# Side-chain swaps in a nanobody against a cyclic nucleotide-binding domain-containing protein

Target, a cyclic nucleotide-binding domain-containing protein from Betaproteobacteria (possibly one domain of it): MWILSLLKPDPPLASHFMPGKIHHVPAGCALFEEGDAGDTMYILTHGSAEISSPARAVEPLGPGAIVGELSLVAPGPRPATVKARQDCEFVAVDARSFQDIVRDNPAFALEVMRSLARRLPATPQG

Starting nanobody, numbered sequentially along the chain: EVQLVESGGGLVQAGGSLRLSCAASGSISSIFLMGWYRQAPGKQRVVVASILINGNTSYSNSVKGRFTISRDNAKNTVYLQMNSLKPEDTAVYYCWLITLSQDFYWGQGTQVTVSS

Predicted structure:
């Protein structure tokens, strides 16, 4: 384990997911890809993007959209790719900031849960 | 309908200061995130600053240390204090906001012109 940790590159400084950090993603580039490690959600503040996964058709995203909320709730591999259709700006919201916001604004937790529900795969039949 | 009204723009000499305001009116739920971007003629839009409902701020590198974003949640208003202005800060400044229910709104912009 220790030797394998020495062989892995550190994540870039931009991936530290600082609260309120503005993330610029050029057209054609991904904010994150399926399988990437993650623990932060993002809010699209400018531009247009799309979210896709093997289980679901491509969903277009406009400003106000929440992405990455599953990995904020349950840290681990990203279940989907978010790709910029045009130059985009995102604001990162880490778990601490999310908890602070929900404390005073519990309805926001429901909005995040609705976003999660919209993006879950259909329940398998049989 | 929600409307955003920017104010405080104008003409100022380099080294001067301006304070922009943007007030949200209408039937609006709690504002999750507010911010500013700017666009100079013939150039791409650039982000300036944002502020979360919990008060956390973020700035572009070009304005860090010179600009301060703040908000008054009771008035649904965001402010941008711009100090040590440079000619390259000349642009139309647009406010924007996102509500806790993920609605996005933006204003019509206010002109800031910084003369050398």

All structures and binding effects described here come from computation, not experiment.

## 1. Valine at position 100

The first mutant has valine in place of Leu100, a CDR3 residue that touches the target's Asn105 and Phe108. Predicted affinity falls sharply relative to the template, the best design so far, which here is the starting nanobody. No reliable binding pose emerges. Valine is shorter and branches next to the backbone, so it probably cannot reach Phe108 as leucine does.

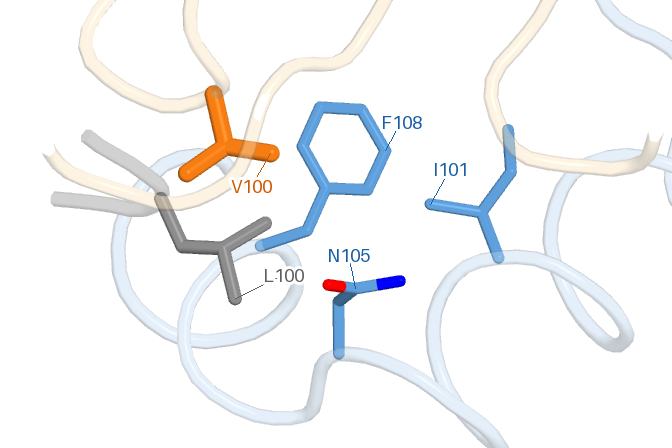
Valine (orange) in place of Leu100 (gray), with target residues Ile101, Asn105 and Phe108 (blue). Throughout, dashed lines are the polar contacts of just the one model drawn; some don't hold up in repeat predictions, and the text doesn't count them.

## 2. Arginine at position 100

This mutant puts arginine in place of the same Leu100, beside target Asn105 and Phe108. It is predicted to bind much more weakly, and its placement is uncertain. Arginine has ample length, but its charged tip is likely a poor match for this largely nonpolar patch.

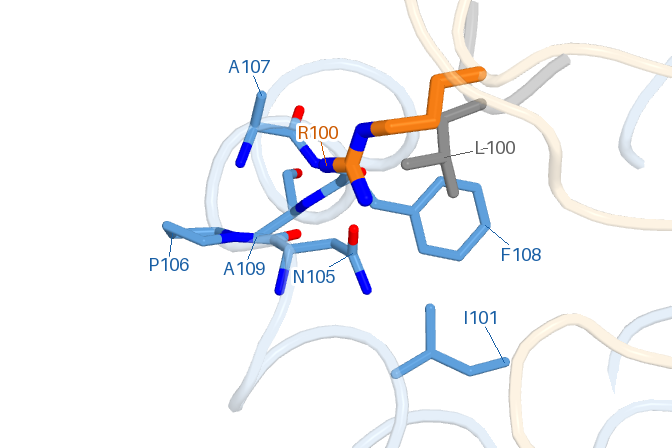
Arginine in place of Leu100, overlaid on the template's pose, near target Ile101, Asn105 and Phe108.

## 3. Alanine at position 52

In CDR2, alanine goes in place of Leu52, which only grazes the target's Val93. The modelled interface deteriorates severely, leaving no dependable pose. So light a contact does not explain the loss, although leucine may fill space or support its own loop.

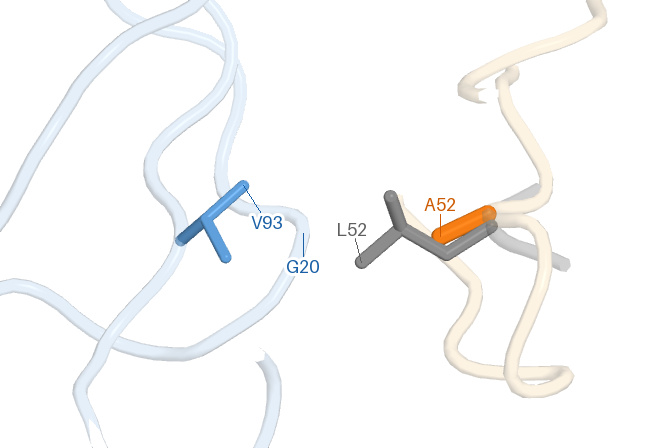
Alanine in place of Leu52, overlaid on the template's pose, with target Gly20 and Val93.

## 4. Tyrosine at position 98

The swap is tyrosine in place of Ile98, a CDR3 residue resting against target Thr45 and Gly64. Predicted affinity decreases steeply, and the mutant cannot be placed with confidence. Because glycine has no side chain, the nanobody can approach closely here, and a large ring may not fit.

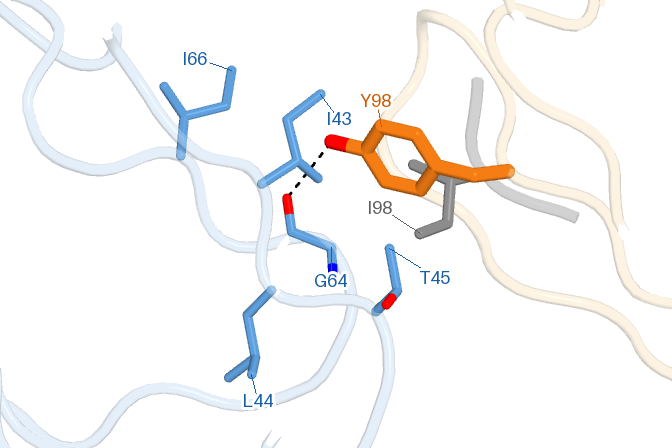
Tyrosine in place of Ile98, with target Ile43, Thr45, Gly64 and Ile66.

## 5. Asparagine at position 102

Gln102 in CDR3 lies against target Ile66 and hydrogen-bonds to its backbone. With asparagine in place of Gln102, predicted affinity falls and the pose becomes uncertain. The amide is retained on a chain one carbon shorter, which probably leaves that backbone out of reach.

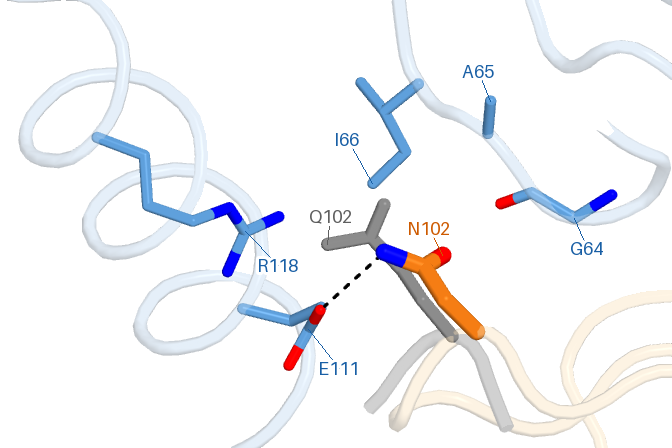
Asparagine in place of Gln102, with target Gly64, Ala65 and Ile66.

## 6. Phenylalanine at position 100

Here phenylalanine stands in place of Leu100, the neighbor of target Asn105 and Phe108. The modelled interface improves, and this mutant becomes the template. The ring keeps both contacts and adds target Ile101, while the nanobody's Gln102 now meets target Gly64. Taken with valine and arginine, this suggests that the site favors a side chain that is both large and nonpolar.

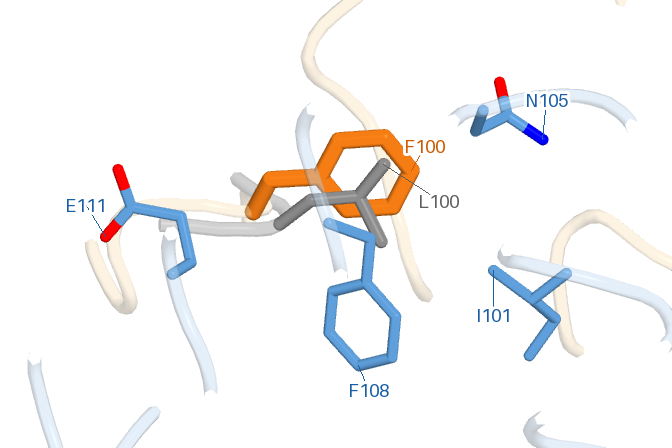
Phenylalanine in place of Leu100, with target Ile101, Asn105, Phe108 and Glu111.

## 7. Isoleucine at position 54

This mutant carries isoleucine in place of Asn54, a CDR2 residue touching Ile101 on a target helix. It is predicted to bind far more weakly and has no trustworthy pose. Although its partner is nonpolar, asparagine can adopt turn conformations that isoleucine resists, so the swap may distort the loop.

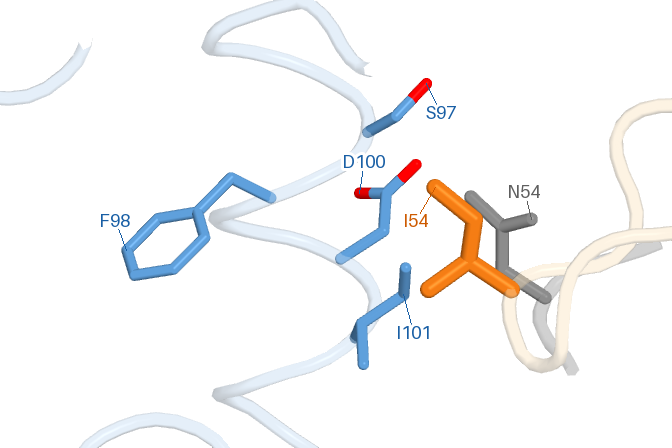
Isoleucine in place of Asn54, overlaid on the template's pose, with target Ser97, Asp100 and Ile101.

## 8. Isoleucine at position 104

Phe104 in CDR3 sits against Pro63 in a target loop. Putting isoleucine in place of Phe104 makes predicted affinity fall steeply, and no clear binding mode remains. Proline stacks well on aromatic faces, and a branched aliphatic side chain probably cannot reproduce the fit of the phenyl ring.

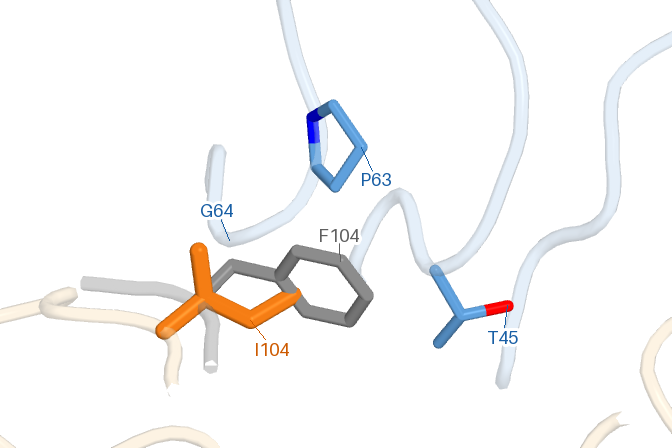
Isoleucine in place of Phe104, with target Thr45, Pro63 and Gly64.

## 9. Tyrosine at position 52

The swap is tyrosine in place of Leu52, which in the current template contacts target Val93. Predicted affinity decreases greatly, with the nanobody's position unresolved. Since alanine also fares badly, the space beside this target strand may suit only a side chain near leucine's size.

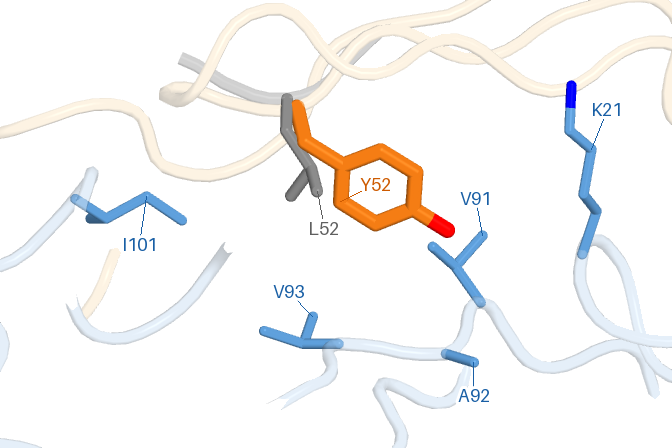
Tyrosine in place of Leu52, overlaid on the template's pose, with target Val91, Ala92 and Val93.

## 10. Tyrosine at position 104

Tyrosine in place of Phe104 adds a hydroxyl to the ring that meets target Pro63. The modelled interface deteriorates markedly. The ring still touches Pro63, but the nanobody shifts on the target. An aromatic face is evidently not enough, and the hydroxyl may lack room or a hydrogen-bonding partner.

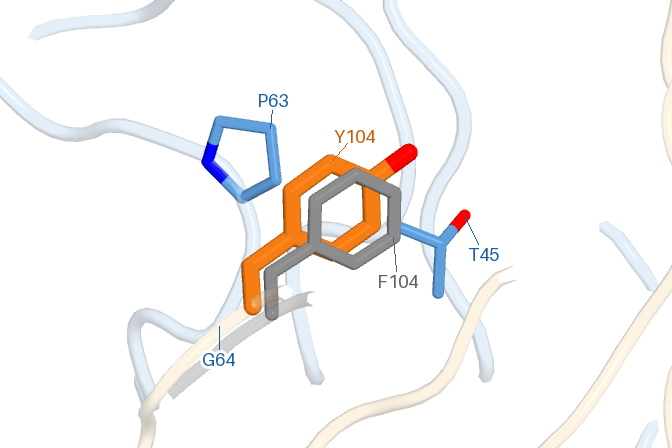
Tyrosine in place of Phe104, with target Thr45, Pro63 and Gly64.

## 11. Isoleucine at position 33

In CDR1, isoleucine goes in place of Leu33, which contacts target Ile43 and Val91. Predicted affinity rises substantially, and the swap joins Phe100 in the template. Ile33 keeps Ile43 but loses Val91. The nanobody's Asn54 gains a hydrogen bond to target Asp100, and its Tyr59 reaches target Pro19. Meanwhile its Phe32, Leu52 and Ser58 lose touch with target Ile101, Val93 and Ile22, respectively. The altered branching may reseat the loops, though these mixed changes do not clearly explain the gain.

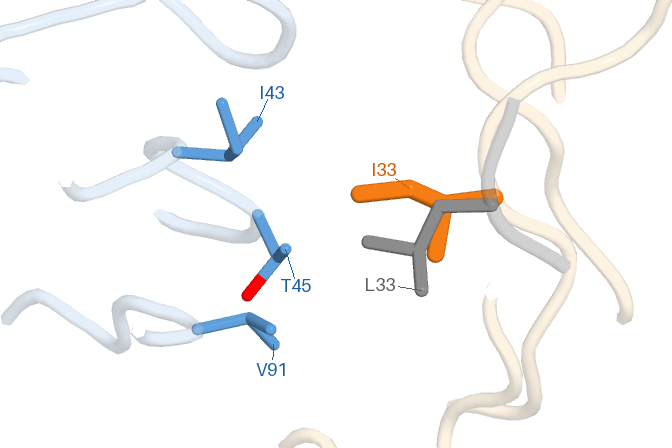
Isoleucine in place of Leu33, with target Ile43, Thr45 and Val91.

## 12. Valine at position 53

This mutant has valine in place of Ile53, a CDR2 residue lying against target Ile101. Predicted affinity is essentially unchanged, and the template keeps isoleucine. Valine makes the same contact, suggesting that the extra carbon contributes little.

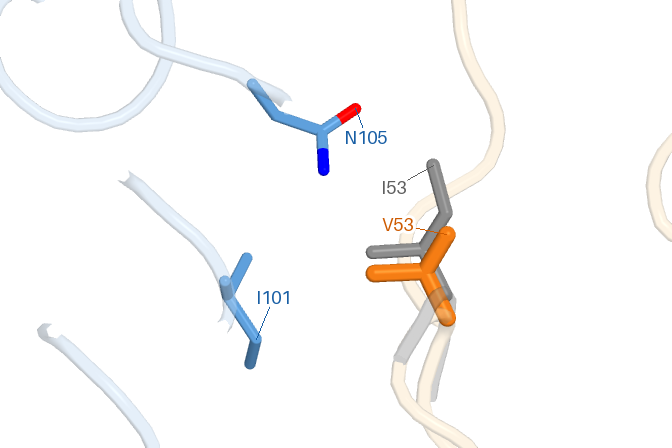
Valine in place of Ile53, with target Ile101 and Asn105.

## 13. Leucine at position 100

The swap is leucine in place of Phe100, whose ring touches target Ile101, Asn105 and Phe108. The mutant is predicted to bind more weakly, so phenylalanine stays. Leucine misses Ile101. Elsewhere, the nanobody's Val47 leaves target Thr45 and its Asn54 loses the bond to target Asp100, although its Leu52 gains target Val91. The larger ring thus appears useful with either leucine or isoleucine at nanobody position 33.

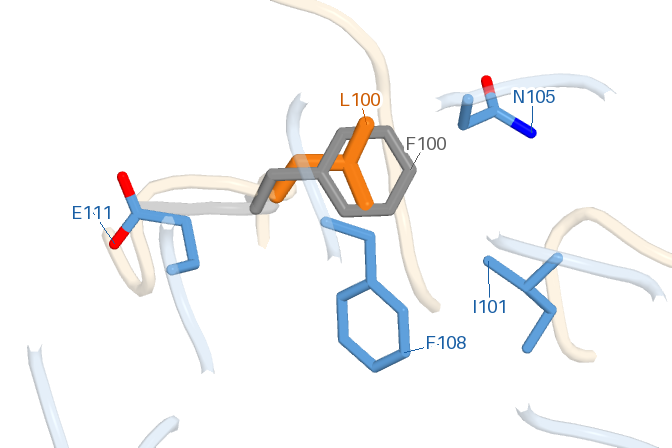
Leucine in place of Phe100, with target Ile101, Asn105, Phe108 and Glu111.

## 14. Glycine at position 50

Ser50 in CDR2 only brushes target Val91. With glycine in place of Ser50, predicted affinity falls a long way. The nanobody adopts a different pose, in which Gly50 lightly touches target Phe17. The original contact seems too slight to account for this, but glycine's flexibility may loosen the base of the loop.

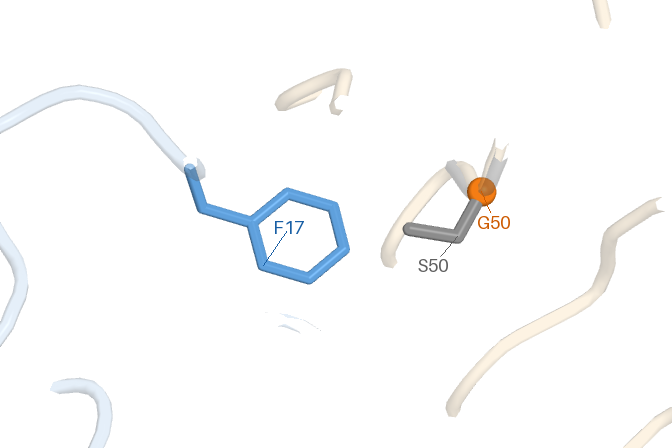
Glycine in place of Ser50, with the template overlaid on the mutant's pose and target Phe17 drawn.

## 15. Alanine at position 30

Here alanine stands in place of Ser30, a CDR1 residue with no consistent target contact. Predicted affinity decreases. Alanine makes no lasting contact either, yet the backbone hydrogen bond between nanobody Thr57 and target Gly20 disappears, as does the contact of nanobody Tyr59 with target Pro19. The effect is presumably indirect, perhaps through the shape of CDR1.

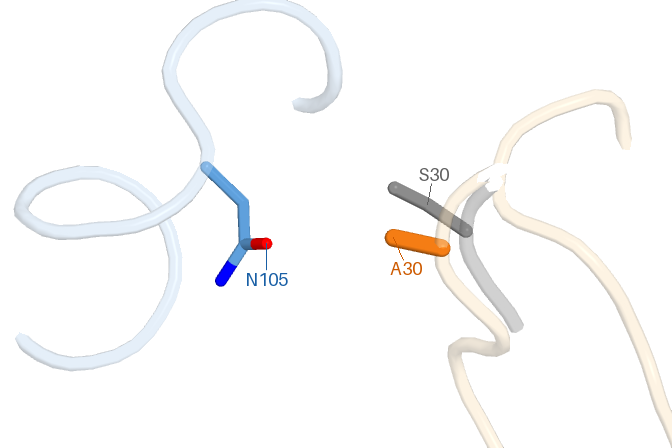
Alanine in place of Ser30, with target Asn105.

## 16. Arginine at position 96

The mutant carries arginine in place of Trp96, which leans on target Thr45 from the base of CDR3. The modelled interface deteriorates badly. Arg96 hydrogen-bonds to the Thr45 backbone, and the nanobody gains contacts from Ser58 to target Lys21 and Ile22 and from Trp106 to target His46. However, framework residues Arg45 and Val47 lose their backbone hydrogen bonds with target His46 and Glu89, and Val47 leaves Thr45. Tryptophan's broad ring probably helps seat the framework in a way that the new polar contact cannot replace.

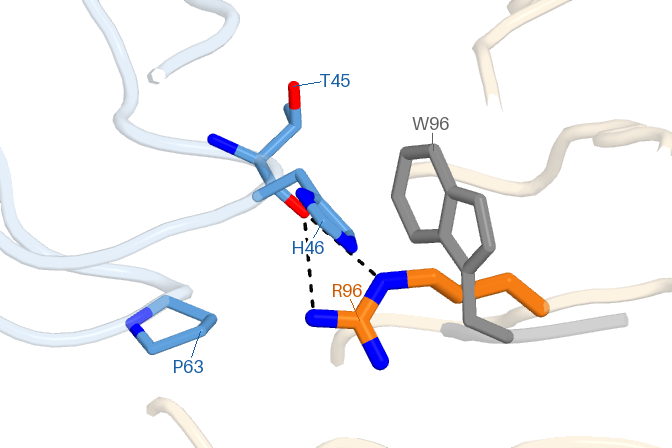
Arginine in place of Trp96, with target Thr45, His46 and Pro63.

## 17. Leucine at position 32

The swap is leucine in place of Phe32, a CDR1 residue now contacting target Ile43 and Phe108. Predicted affinity increases, and the mutant becomes the template. Leu32 keeps both partners and adds target Ile101. The nanobody's Ile33 and Leu52 reach target Val91 and Val93, while its Phe100 trades target Ile101 for Ala107. A smaller, more flexible side chain may let neighboring nonpolar residues settle closer to the target.

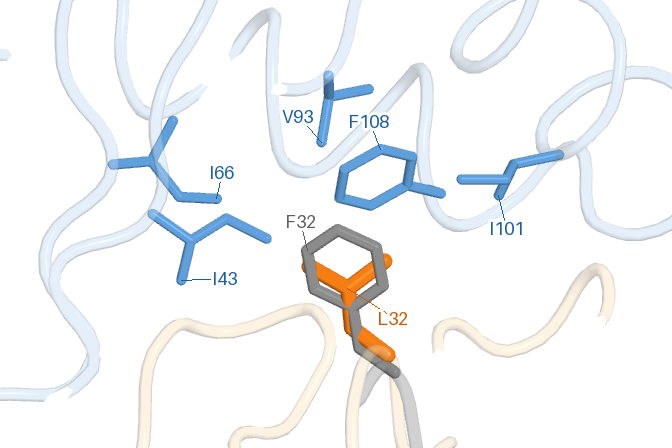
Leucine in place of Phe32, with target Ile43, Ile66, Val93, Ile101 and Phe108.

## 18. Arginine at position 52

This mutant has arginine in place of Leu52, which again touches target Val93. It is predicted to bind much more weakly, and no convincing pose is found. Burying a charge beside valine is probably costly. Together with alanine and tyrosine, this points to a need for a medium-sized nonpolar side chain.

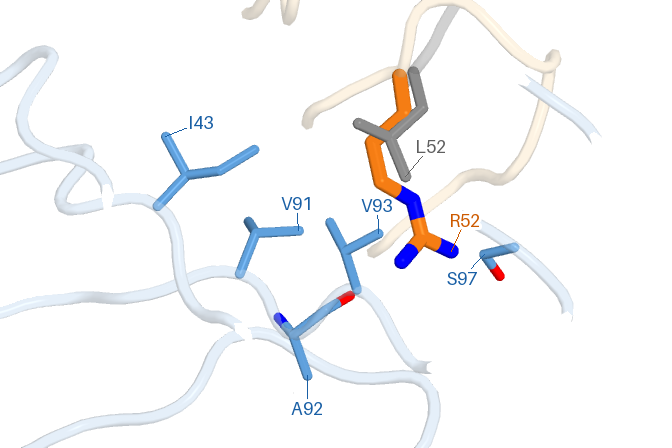
Arginine in place of Leu52, overlaid on the template's pose, with target Ile43, Val91, Val93 and Ser97.

## What the predictions favor

The best design combines leucine in place of Phe32, isoleucine in place of Leu33 and phenylalanine in place of Leu100. It is predicted to bind far more tightly than the starting nanobody, with a confidently modelled interface.

Final nanobody: EVQLVESGGGLVQAGGSLRLSCAASGSISSILIMGWYRQAPGKQRVVVASILINGNTSYSNSVKGRFTISRDNAKNTVYLQMNSLKPEDTAVYYCWLITFSQDFYWGQGTQVTVSS

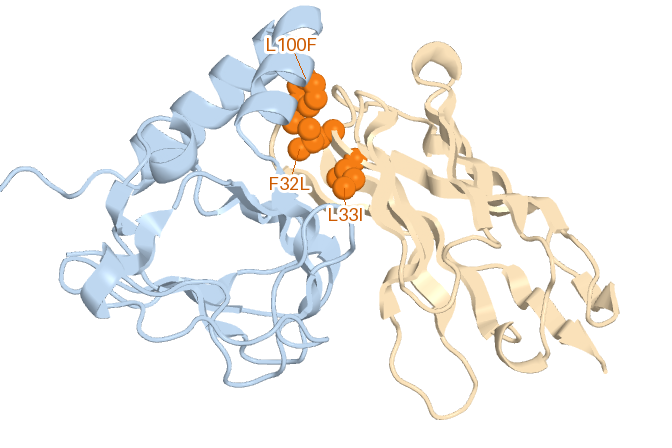
The final complex, with the target pale blue, the nanobody pale orange and side chains that differ from the start as orange spheres.

The predictions favor closely fitted nonpolar side chains over most of this site. The nanobody's Leu32, Ile33 and Leu52 supply aliphatic cover for target Ile43, Val91 and Val93, with Leu32 also reaching Ile101 and Phe108. Nanobody position 100 does best with phenylalanine beside target Phe108, and position 53 accepts isoleucine or valine against target Ile101. Around target Thr45, Pro63 and Gly64, the favored nanobody residues are tryptophan at 96, isoleucine at 98 and phenylalanine at 104.

Polar residues have specific places. The nanobody's Gln102 has the length to hydrogen-bond to the backbone of target Ile66, and its Asn54, Ser50 and Ser30 each fare better than the one alternative tried. Untested hydrogen bonds also link nanobody Asn56, Tyr37, Arg45 and Val47 to target Ser97, Thr45, His46 and Glu89, respectively.

In the nanobody, the predictions disfavor arginine at 52, 96 or 100, tyrosine at 52, 98 or 104, and smaller side chains at 52, 100, 102 or 104. They also argue against treating a residue as free to change merely because it makes little contact with the target.